Designing a minibinder for a bacterial peptidyl-prolyl isomerase

A tryptophan on a helix stands out in this binding site, which is otherwise made of strands and loops. The target is a bacterial peptidyl-prolyl cis-trans isomerase, and the binder is a helical minibinder of 65 residues. Nothing here is tested in an assay: all structures and effects on binding are computed.

Target sequence: MTSHTHVATIKTNLGSIKVNLFALQAPKTVENFIGLADGSIEWTHPNRGPQPKGTPLYSGVIFHRIIPDFMIQGGDPTGTGMGGPGYNFGDEINQELTFNEPYKLAMANAGPGTNGSQWFITTVPTTWLFGKHTVFGDVVDPDSRKVVDKIQAVETGPGDKPMDDVVIESISVETV

Starting binder sequence: ISEKVREMYEEVKDMPPEEGKDRIWDFMKENPEEIKASMLGKIMHEAKNPEDVMRRLKAYVEANQ

In silico complex, binder last:
């Protein structure tokens, strides 16, 4: 039984998602997520340049890529899938945090050591992702799982982008 | 495409998809410049599963022969 260290509430226009975060297993990843969520980490917008300290990255960011029966993906400040926070950091693969169950929170990437700000929440077991994506959280709350399921079911267009934006309004984090 | 990417493709093209993806991942660790210099980063970012990685890689190499 893996113990989480924080609980994040991802408030969206379709409802709120409570996620458990595992800083003991993925310390840099969780620190990055929290710091981008509350703005305590300085970051650079790909198109607008360095952002003032205290600027939350995830507020107003969409889920730009949604694939039913796979995952919902967001966390790109540009909303295009090609953006990030202006830096990369290394992978944190831990055998305690796997893709064997649905509703895992993990980092998107473009190859080894390319973690930035983008992440996804799975809706099925995605075991082929293990070892390539840092798992750093999960959704166990049943009402939160219903919100994830509502998001995965939205109508999408080209590039799996929702026809109507699904927006992260804010992310707040509590230490357990 | 670079000679390194072409040689890696010849190595992986007949592998089972999961083994192929693992080799591509290791290639990118060995050649981090190729993440931005080629389509490998985008392929790994956008693919849904190992079969999709191999399909996208094949299309990429064939389009750039």
């Amino acid at each position: 039984m893996t113990s989480h260290t924080h609980v994040a509430t991802i408030k969206t226009n379709l409802g709120s998602i409570k996620v458990n975060l595992f800083a003991l297993q993925a310390p840099k990843t969780v620190e990055n997520f929290i710091g981008l969520a509350d703005g305590s980490i300085e970051w650079t917008h790909p198109n607008r340049g360095p952002q003032p300290k205290g600027t939350p990255l995830y507020s107003g960011v969409i889920f730009h890529r949604i694939i039913p029966d796979f995952m919902i993906q967001g966390g790109d400040p540009t909303g295009t899938g090609m953006g990030g926070p202006g830096y990369n950091f290394g992978d944190e693969i831990n055998q305690e945090l796997t893709f064997n169950e649905p509703y895992k929170l993990a980092m998107a990437n473009a190859g080894p050591g390319t973690n930035g700000s983008q992440w996804f929440i799975t809706t099925v077991p995605t075991t082929w992702l293990f070892g390539k994506h840092t798992v750093f959280g999960d959704v166990v709350d049943p009402d939160s799982r219903k919100v994830v399921d509502k998001i995965q079911a939205v109508e999408t267009g080209p590039g799996d982008k929702p026809m109507d934006d699904v927006v992260i309004e804010s992310i707040s984090v509590e230490t357990v | 495409i670079s000679e390194k990417v072409r040689e890696m493709y010849e190595e992986v093209k007949d592998m089972p998809p999961e083994e192929g993806k693992d080799r591509i991942w290791d290639f990118m660790k060995e050649n981090p410049e190729e993440i931005k210099a080629s389509m490998l980063g985008k392929i790994m970012h956008e693919a849904k599963n190992p079969e999709d990685v191999m399909r996208r890689l094949k299309a990429y190499v064939e389009a750039n022969q």

Each variant makes one substitution in the template, meaning the best binder so far. The starting design is the first template.

1. Is Asp22→Glu a good idea or a bad one for binding? A bad one: predicted binding drops sharply. In the template, Asp22 on helix 2 forms a salt bridge with the target's Lys132. Glutamate keeps the charge but is one methylene longer, and the variant has no reliable placement on the target. The pairing probably depends on reach as well as charge.

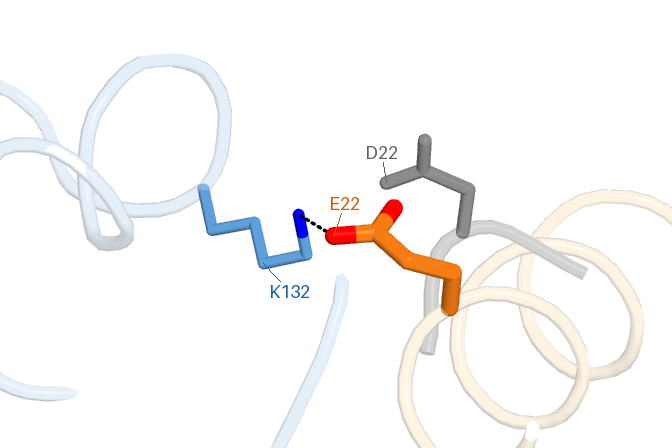
Asp22→Glu beside the target's Lys132, with the old side chain in gray, the new one in orange and target residues in blue. Throughout, dashed lines are the polar contacts of just the one model drawn; the text counts only contacts that most of the models share.

2. Would Glu46→Met disrupt binding to the target? Yes, the predicted disruption is severe. Glu46, on the binder's helix 4, hydrogen-bonds through its backbone to Arg65 on a target strand. Methionine has the same backbone, yet no convincing complex emerges. One possibility is that a negative side chain is useful near the positive arginine.

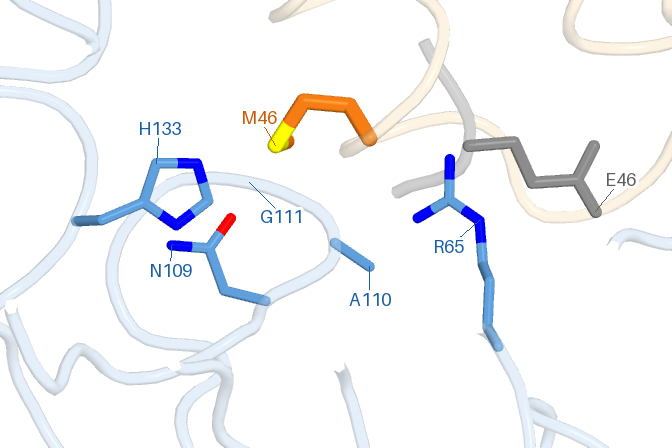
Glu46→Met with the target's Arg65, Asn109, Ala110, Gly111 and His133.

3. After Pro50→Ile, does the binder hold the target more or less avidly? Far less avidly, by prediction. Pro50, on the binder's helix 5, rests against the target's Trp128, whereas the isoleucine variant cannot be placed with confidence. Proline's compact ring suits a flat aromatic surface and stiffens the backbone, and a branched side chain may do neither job as well.

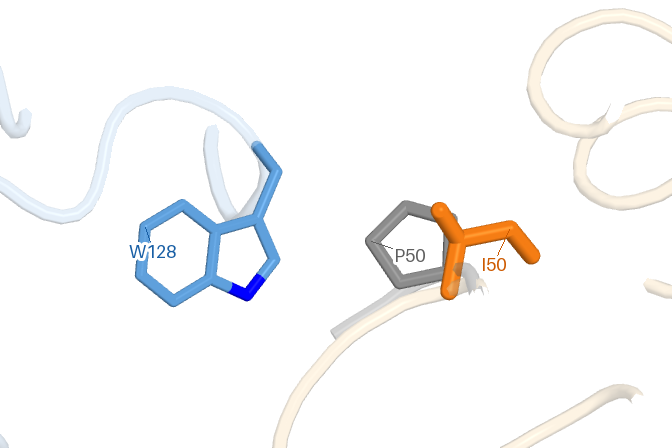
Pro50→Ile beside the target's Trp128.

4. How does Glu18→Ile rate: does it help, hurt or make no difference? It hurts predicted binding. Glu18, on the binder's helix 2, only grazes the target's Trp128, and isoleucine makes no lasting contact at all. The substitution may simply leave a greasy group exposed where a charged one suits the surrounding water.

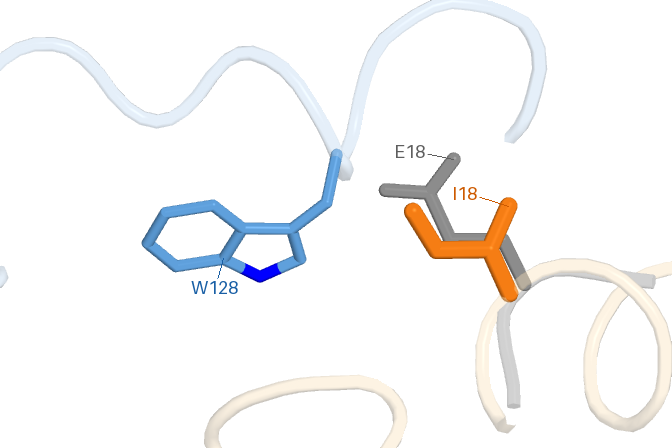
Glu18→Ile with the target's Trp128.

5. Which way does affinity move with Trp25→Val? Steeply downward, in the prediction. From the binder's helix 2, Trp25 spreads across the target's loop residues Asn109, Gly111, Pro112 and Lys132. With valine, the binder finds no dependable position. So small a side chain presumably cannot span the surface that the broad indole ring covers.

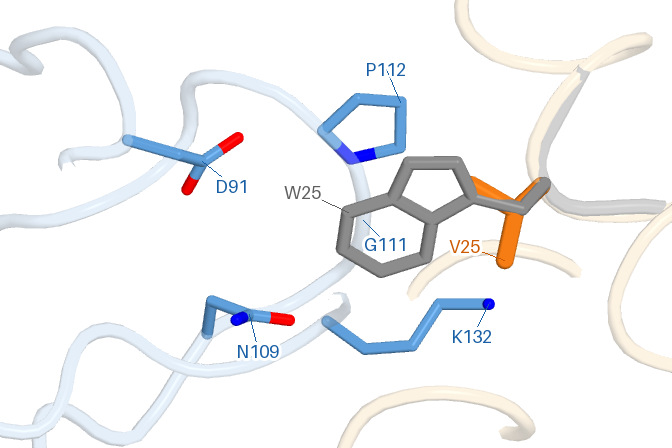
Trp25→Val, overlaid on the template's pose, with the target's Asp91, Asn109, Gly111, Pro112 and Lys132.

6. Should Asn49→Pro be avoided? Yes, modelled binding falls a long way. Asn49 sits in the binder's loop between helices 4 and 5 and leans on the target's Trp128. Proline leaves the arrangement of the complex uncertain. It removes a backbone NH and puts a rigid residue directly before the binder's Pro50, which could bend the loop out of shape.

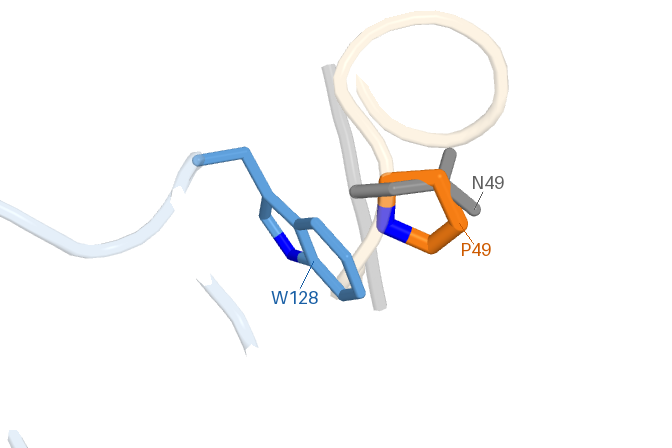
Asn49→Pro, overlaid on the template's pose, beside the target's Trp128.

7. What about Ile35→Val, good idea or bad? Bad, with a large loss of predicted affinity. Ile35, on the binder's helix 3, lies against the target's Thr114. Valine is just one carbon smaller, yet the variant has no well-defined docking. That carbon may support packing at the interface or within the binder, though the contact alone hardly explains so large an effect.

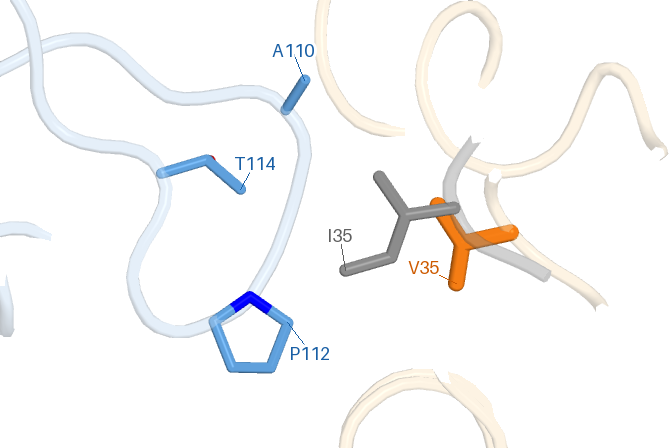
Ile35→Val with the target's Ala110, Pro112 and Thr114.

8. Would Glu18→Arg disrupt binding? Yes, computed binding is far weaker. The template's glutamate only brushes the target's Trp128, and arginine yields no trustworthy complex. Isoleucine removes the negative charge here and does harm, while arginine reverses it and does more. That suggests the charge matters, even though Glu18 shows no salt bridge to the target.

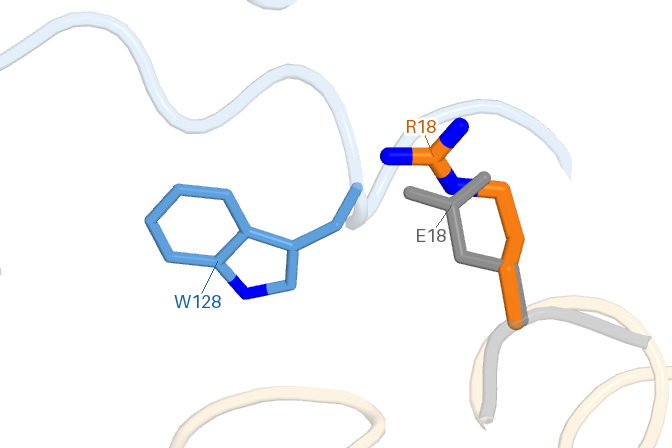
Glu18→Arg, overlaid on the template's pose, near the target's Trp128.

9. With Lys48→Phe, is the target bound more or less avidly? Much less avidly, the prediction suggests. From the binder's loop, Lys48 lies along the target's Ile67 and Phe70, and its backbone hydrogen-bonds to the target's Trp128. Phenylalanine might seem suited to such hydrophobic neighbors, but it gives no settled binding mode. Lysine's slender, flexible chain may fit where a stiff ring cannot.

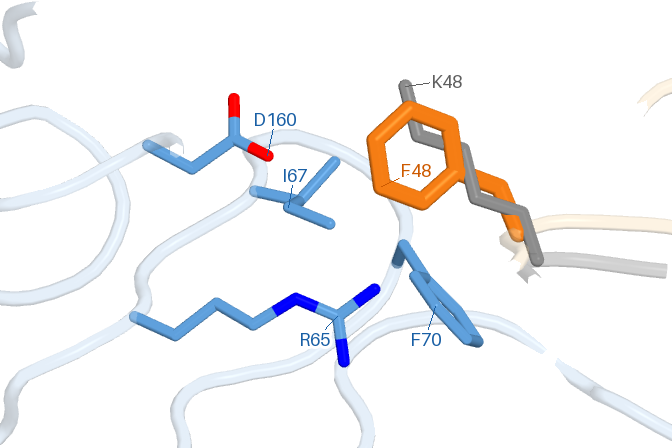
Lys48→Phe with the target's Arg65, Ile67, Phe70 and Asp160.

10. Is Gly41→Val helpful, harmful or neutral? Very harmful to predicted binding. Gly41, on the binder's helix 4, makes glancing contact with the target's Ala110, and with valine the binder's position becomes unreliable. Having no side chain probably lets the helix approach the target's loop closely, and a branched residue would crowd that space.

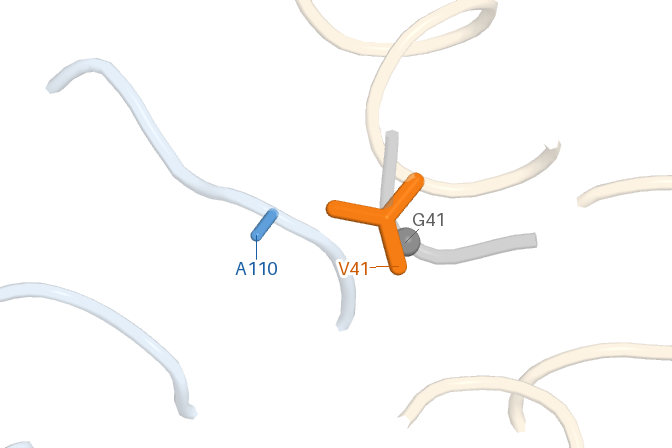
Gly41→Val beside the target's Ala110.

11. In which direction does Glu46→Leu move affinity? Far downward, as computed. Leucine keeps the backbone hydrogen bond to the target's Arg65, and the binder's Lys42 even gains contact with the target's Met82, so the contacts do not explain the loss. Leucine and methionine both remove the negative charge, which supports the idea that it is useful here.

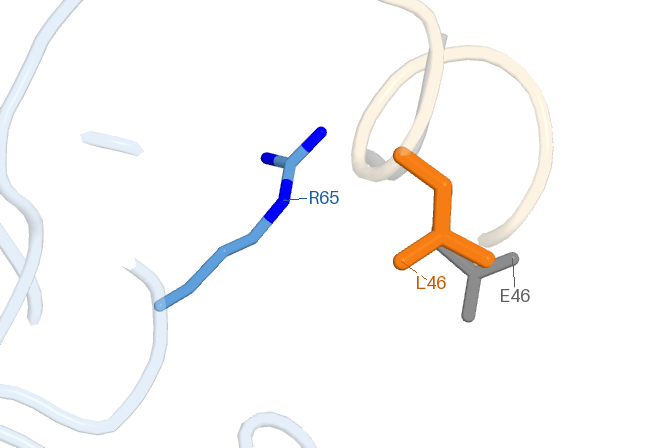
Glu46→Leu beside the target's Arg65.

12. Is Met28→Phe one to avoid? Yes, binding is expected to drop heavily. Met28, on the binder's helix 2, nestles against the target's Gly111 and Pro112. The phenylalanine variant has no credible fit to the target. Methionine can bend to follow that loop, while a bulkier, rigid ring probably cannot.

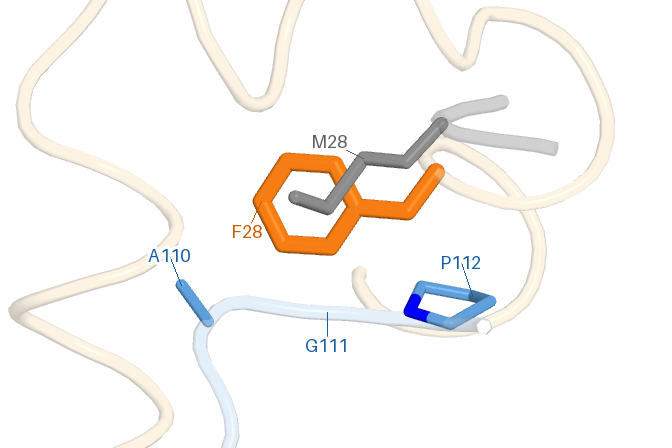
Met28→Phe with the target's Ala110, Gly111 and Pro112.

13. Would Lys48→Pro disrupt binding? Yes, badly, according to the prediction, and the binder's placement is left in doubt. Proline lacks the reach that takes lysine to the target's Ile67 and Phe70, and it constrains the backbone that bonds to the target's Trp128. Together with phenylalanine, it suggests that this loop position needs length and flexibility, and perhaps positive charge.

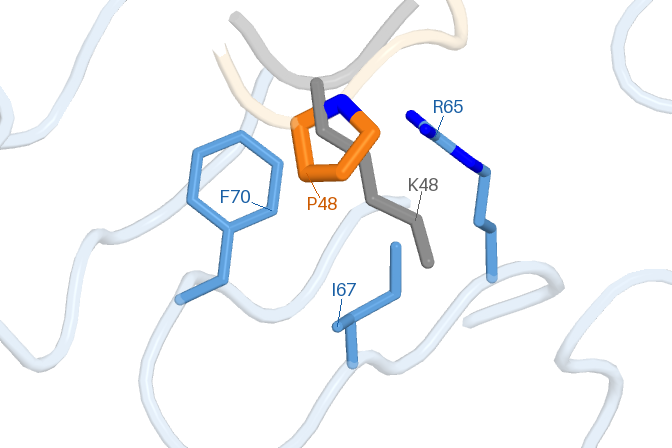
Lys48→Pro with the target's Arg65, Ile67 and Phe70.

14. Is Met44→Ala a good idea or a bad one? A good one: predicted affinity rises. Met44, on the binder's helix 4, only skims the target's Asn109, Ala110 and Gly111, whereas alanine sits properly against Ala110. Trimming a long side chain probably lets the helix and the target's loop meet more neatly. This variant becomes the template.

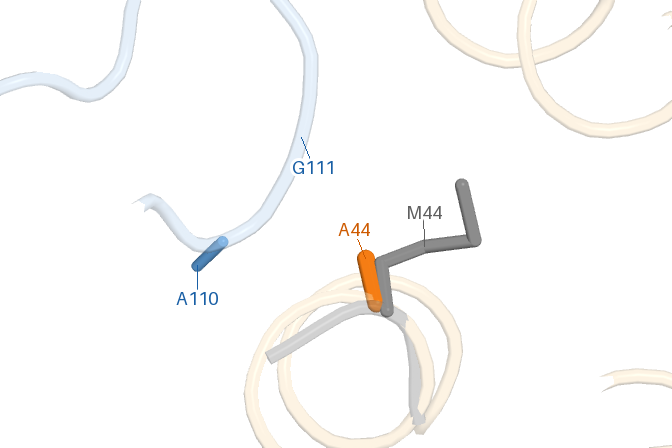
Met44→Ala beside the target's Ala110 and Gly111.

15. After Lys21→Phe, does the binder bind more or less avidly? More avidly, as modelled. On the binder's helix 2, either side chain rests against the target's Lys132, but phenylalanine may cover its hydrocarbon stem without bringing like charges together. The binder's Glu18 also settles against the target's Trp128. Meanwhile, the binder's Ile35 and Ala44 lose contact with the target's Thr114 and Ala110, respectively, and its Lys48 loses the backbone hydrogen bond to Trp128. The template now carries both Phe21 and Ala44.

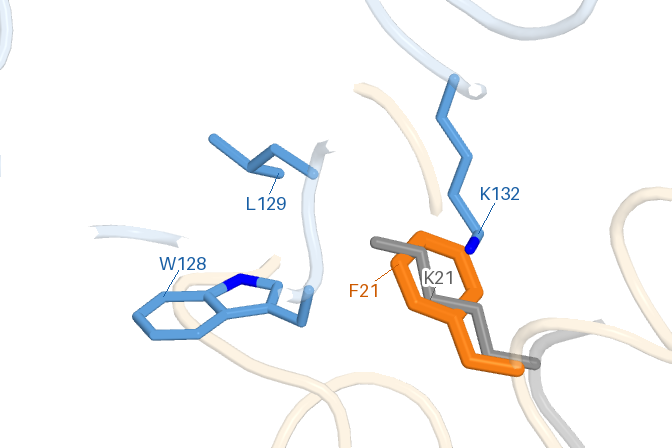
Lys21→Phe with the target's Trp128, Leu129 and Lys132.

16. Does Pro17→Asp help, hurt or leave things level? It leaves predicted binding about level. Neither residue makes sustained contact with the target from this spot early in the binder's helix 2. Both are common near the beginning of a helix, which may explain the tolerance. The template keeps Pro17.

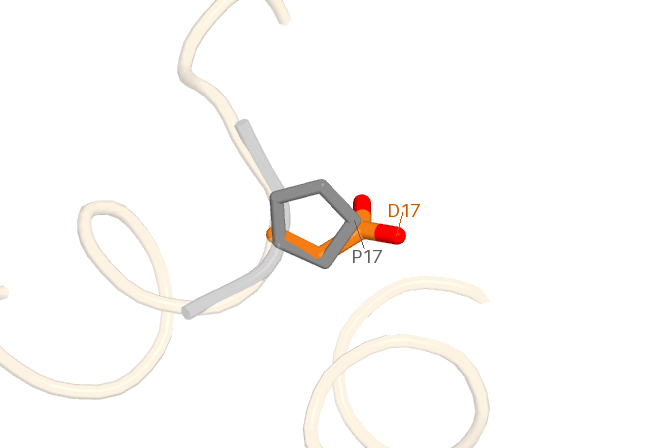
Pro17→Asp, with no target residue close enough to draw.

17. Where does affinity go with Ala37→Glu? Nowhere much; it is predicted to stay put. Position 37, on the binder's helix 3, has no stable contact with the target before or after the substitution. The added length and charge probably face water. The template retains Ala37.

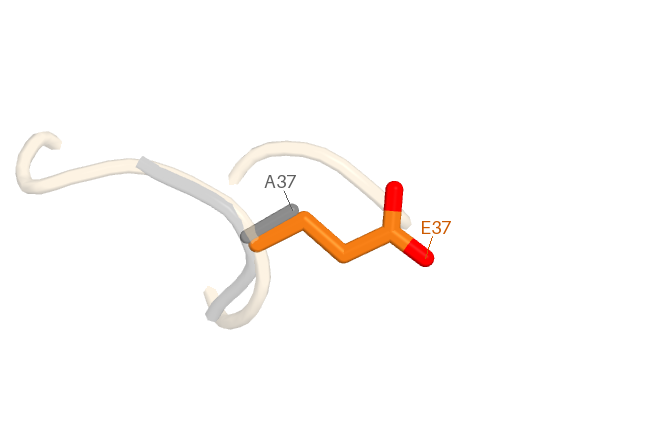
Ala37→Glu, with no target residue near enough to appear.

18. Should Ile1→Met be avoided? Not necessarily, since computed binding is about the same. Neither side chain steadily engages the target from the binder's N-terminus. Elsewhere, the binder's Trp25 loses contact with the target's Asn109, at no evident cost. With no clear gain either, the template keeps Ile1.

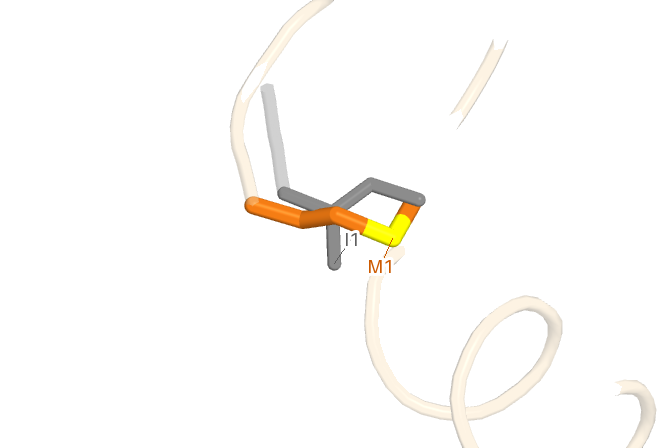
Ile1→Met, with no target residue within drawing range.

The best design overall combines Met44→Ala and Lys21→Phe. It is predicted to bind far better than the starting design, and its interface is modelled with confidence.

Final binder sequence: ISEKVREMYEEVKDMPPEEGFDRIWDFMKENPEEIKASMLGKIAHEAKNPEDVMRRLKAYVEANQ

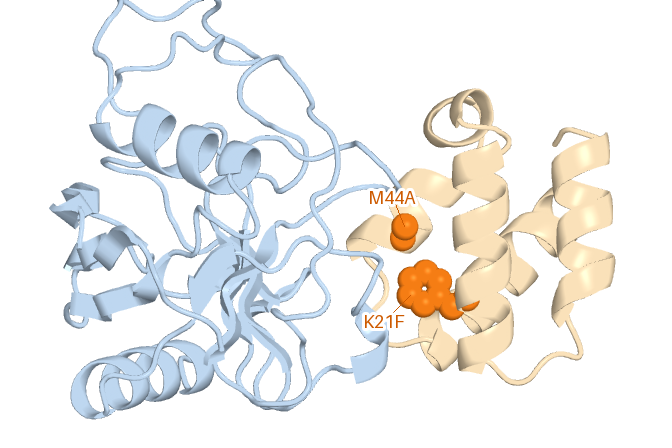
The whole final complex, with the target in pale blue, the binder in pale orange and the binder's substituted Phe21 and Ala44 side chains as orange spheres.

What does this target want from a binder? Along the binder's helix 2, the predictions favor Phe21 and the short, acidic Asp22 against the target's Lys132. They also favor broad Trp25 and pliable Met28 over the target's Gly111 and Pro112. The target's Trp128 is met by the binder's Glu18, Asn49 and Pro50, each preferred to the replacements tried, and the binder's long, flexible Lys48 reaches the target's Ile67.

On the binder's helix 4, the predictions favor small residues, Gly41 and Ala44, near the target's Ala110, and acidic Glu46 by the target's Arg65. The binder's His45 hydrogen-bonds to the target's backbone at Gly81 and Asn109, and its Lys29 touches the target's Pro112, though no variant tests either.

Binder positions 1, 17 and 37 tolerate the substitutions tried. The predictions argue against lengthening the binder's Asp22, shrinking Trp25 or Ile35, enlarging Gly41, or removing the negative charge at 18 or 46. They also discourage phenylalanine at 28 or 48, proline at 48 or 49, and isoleucine in place of Pro50.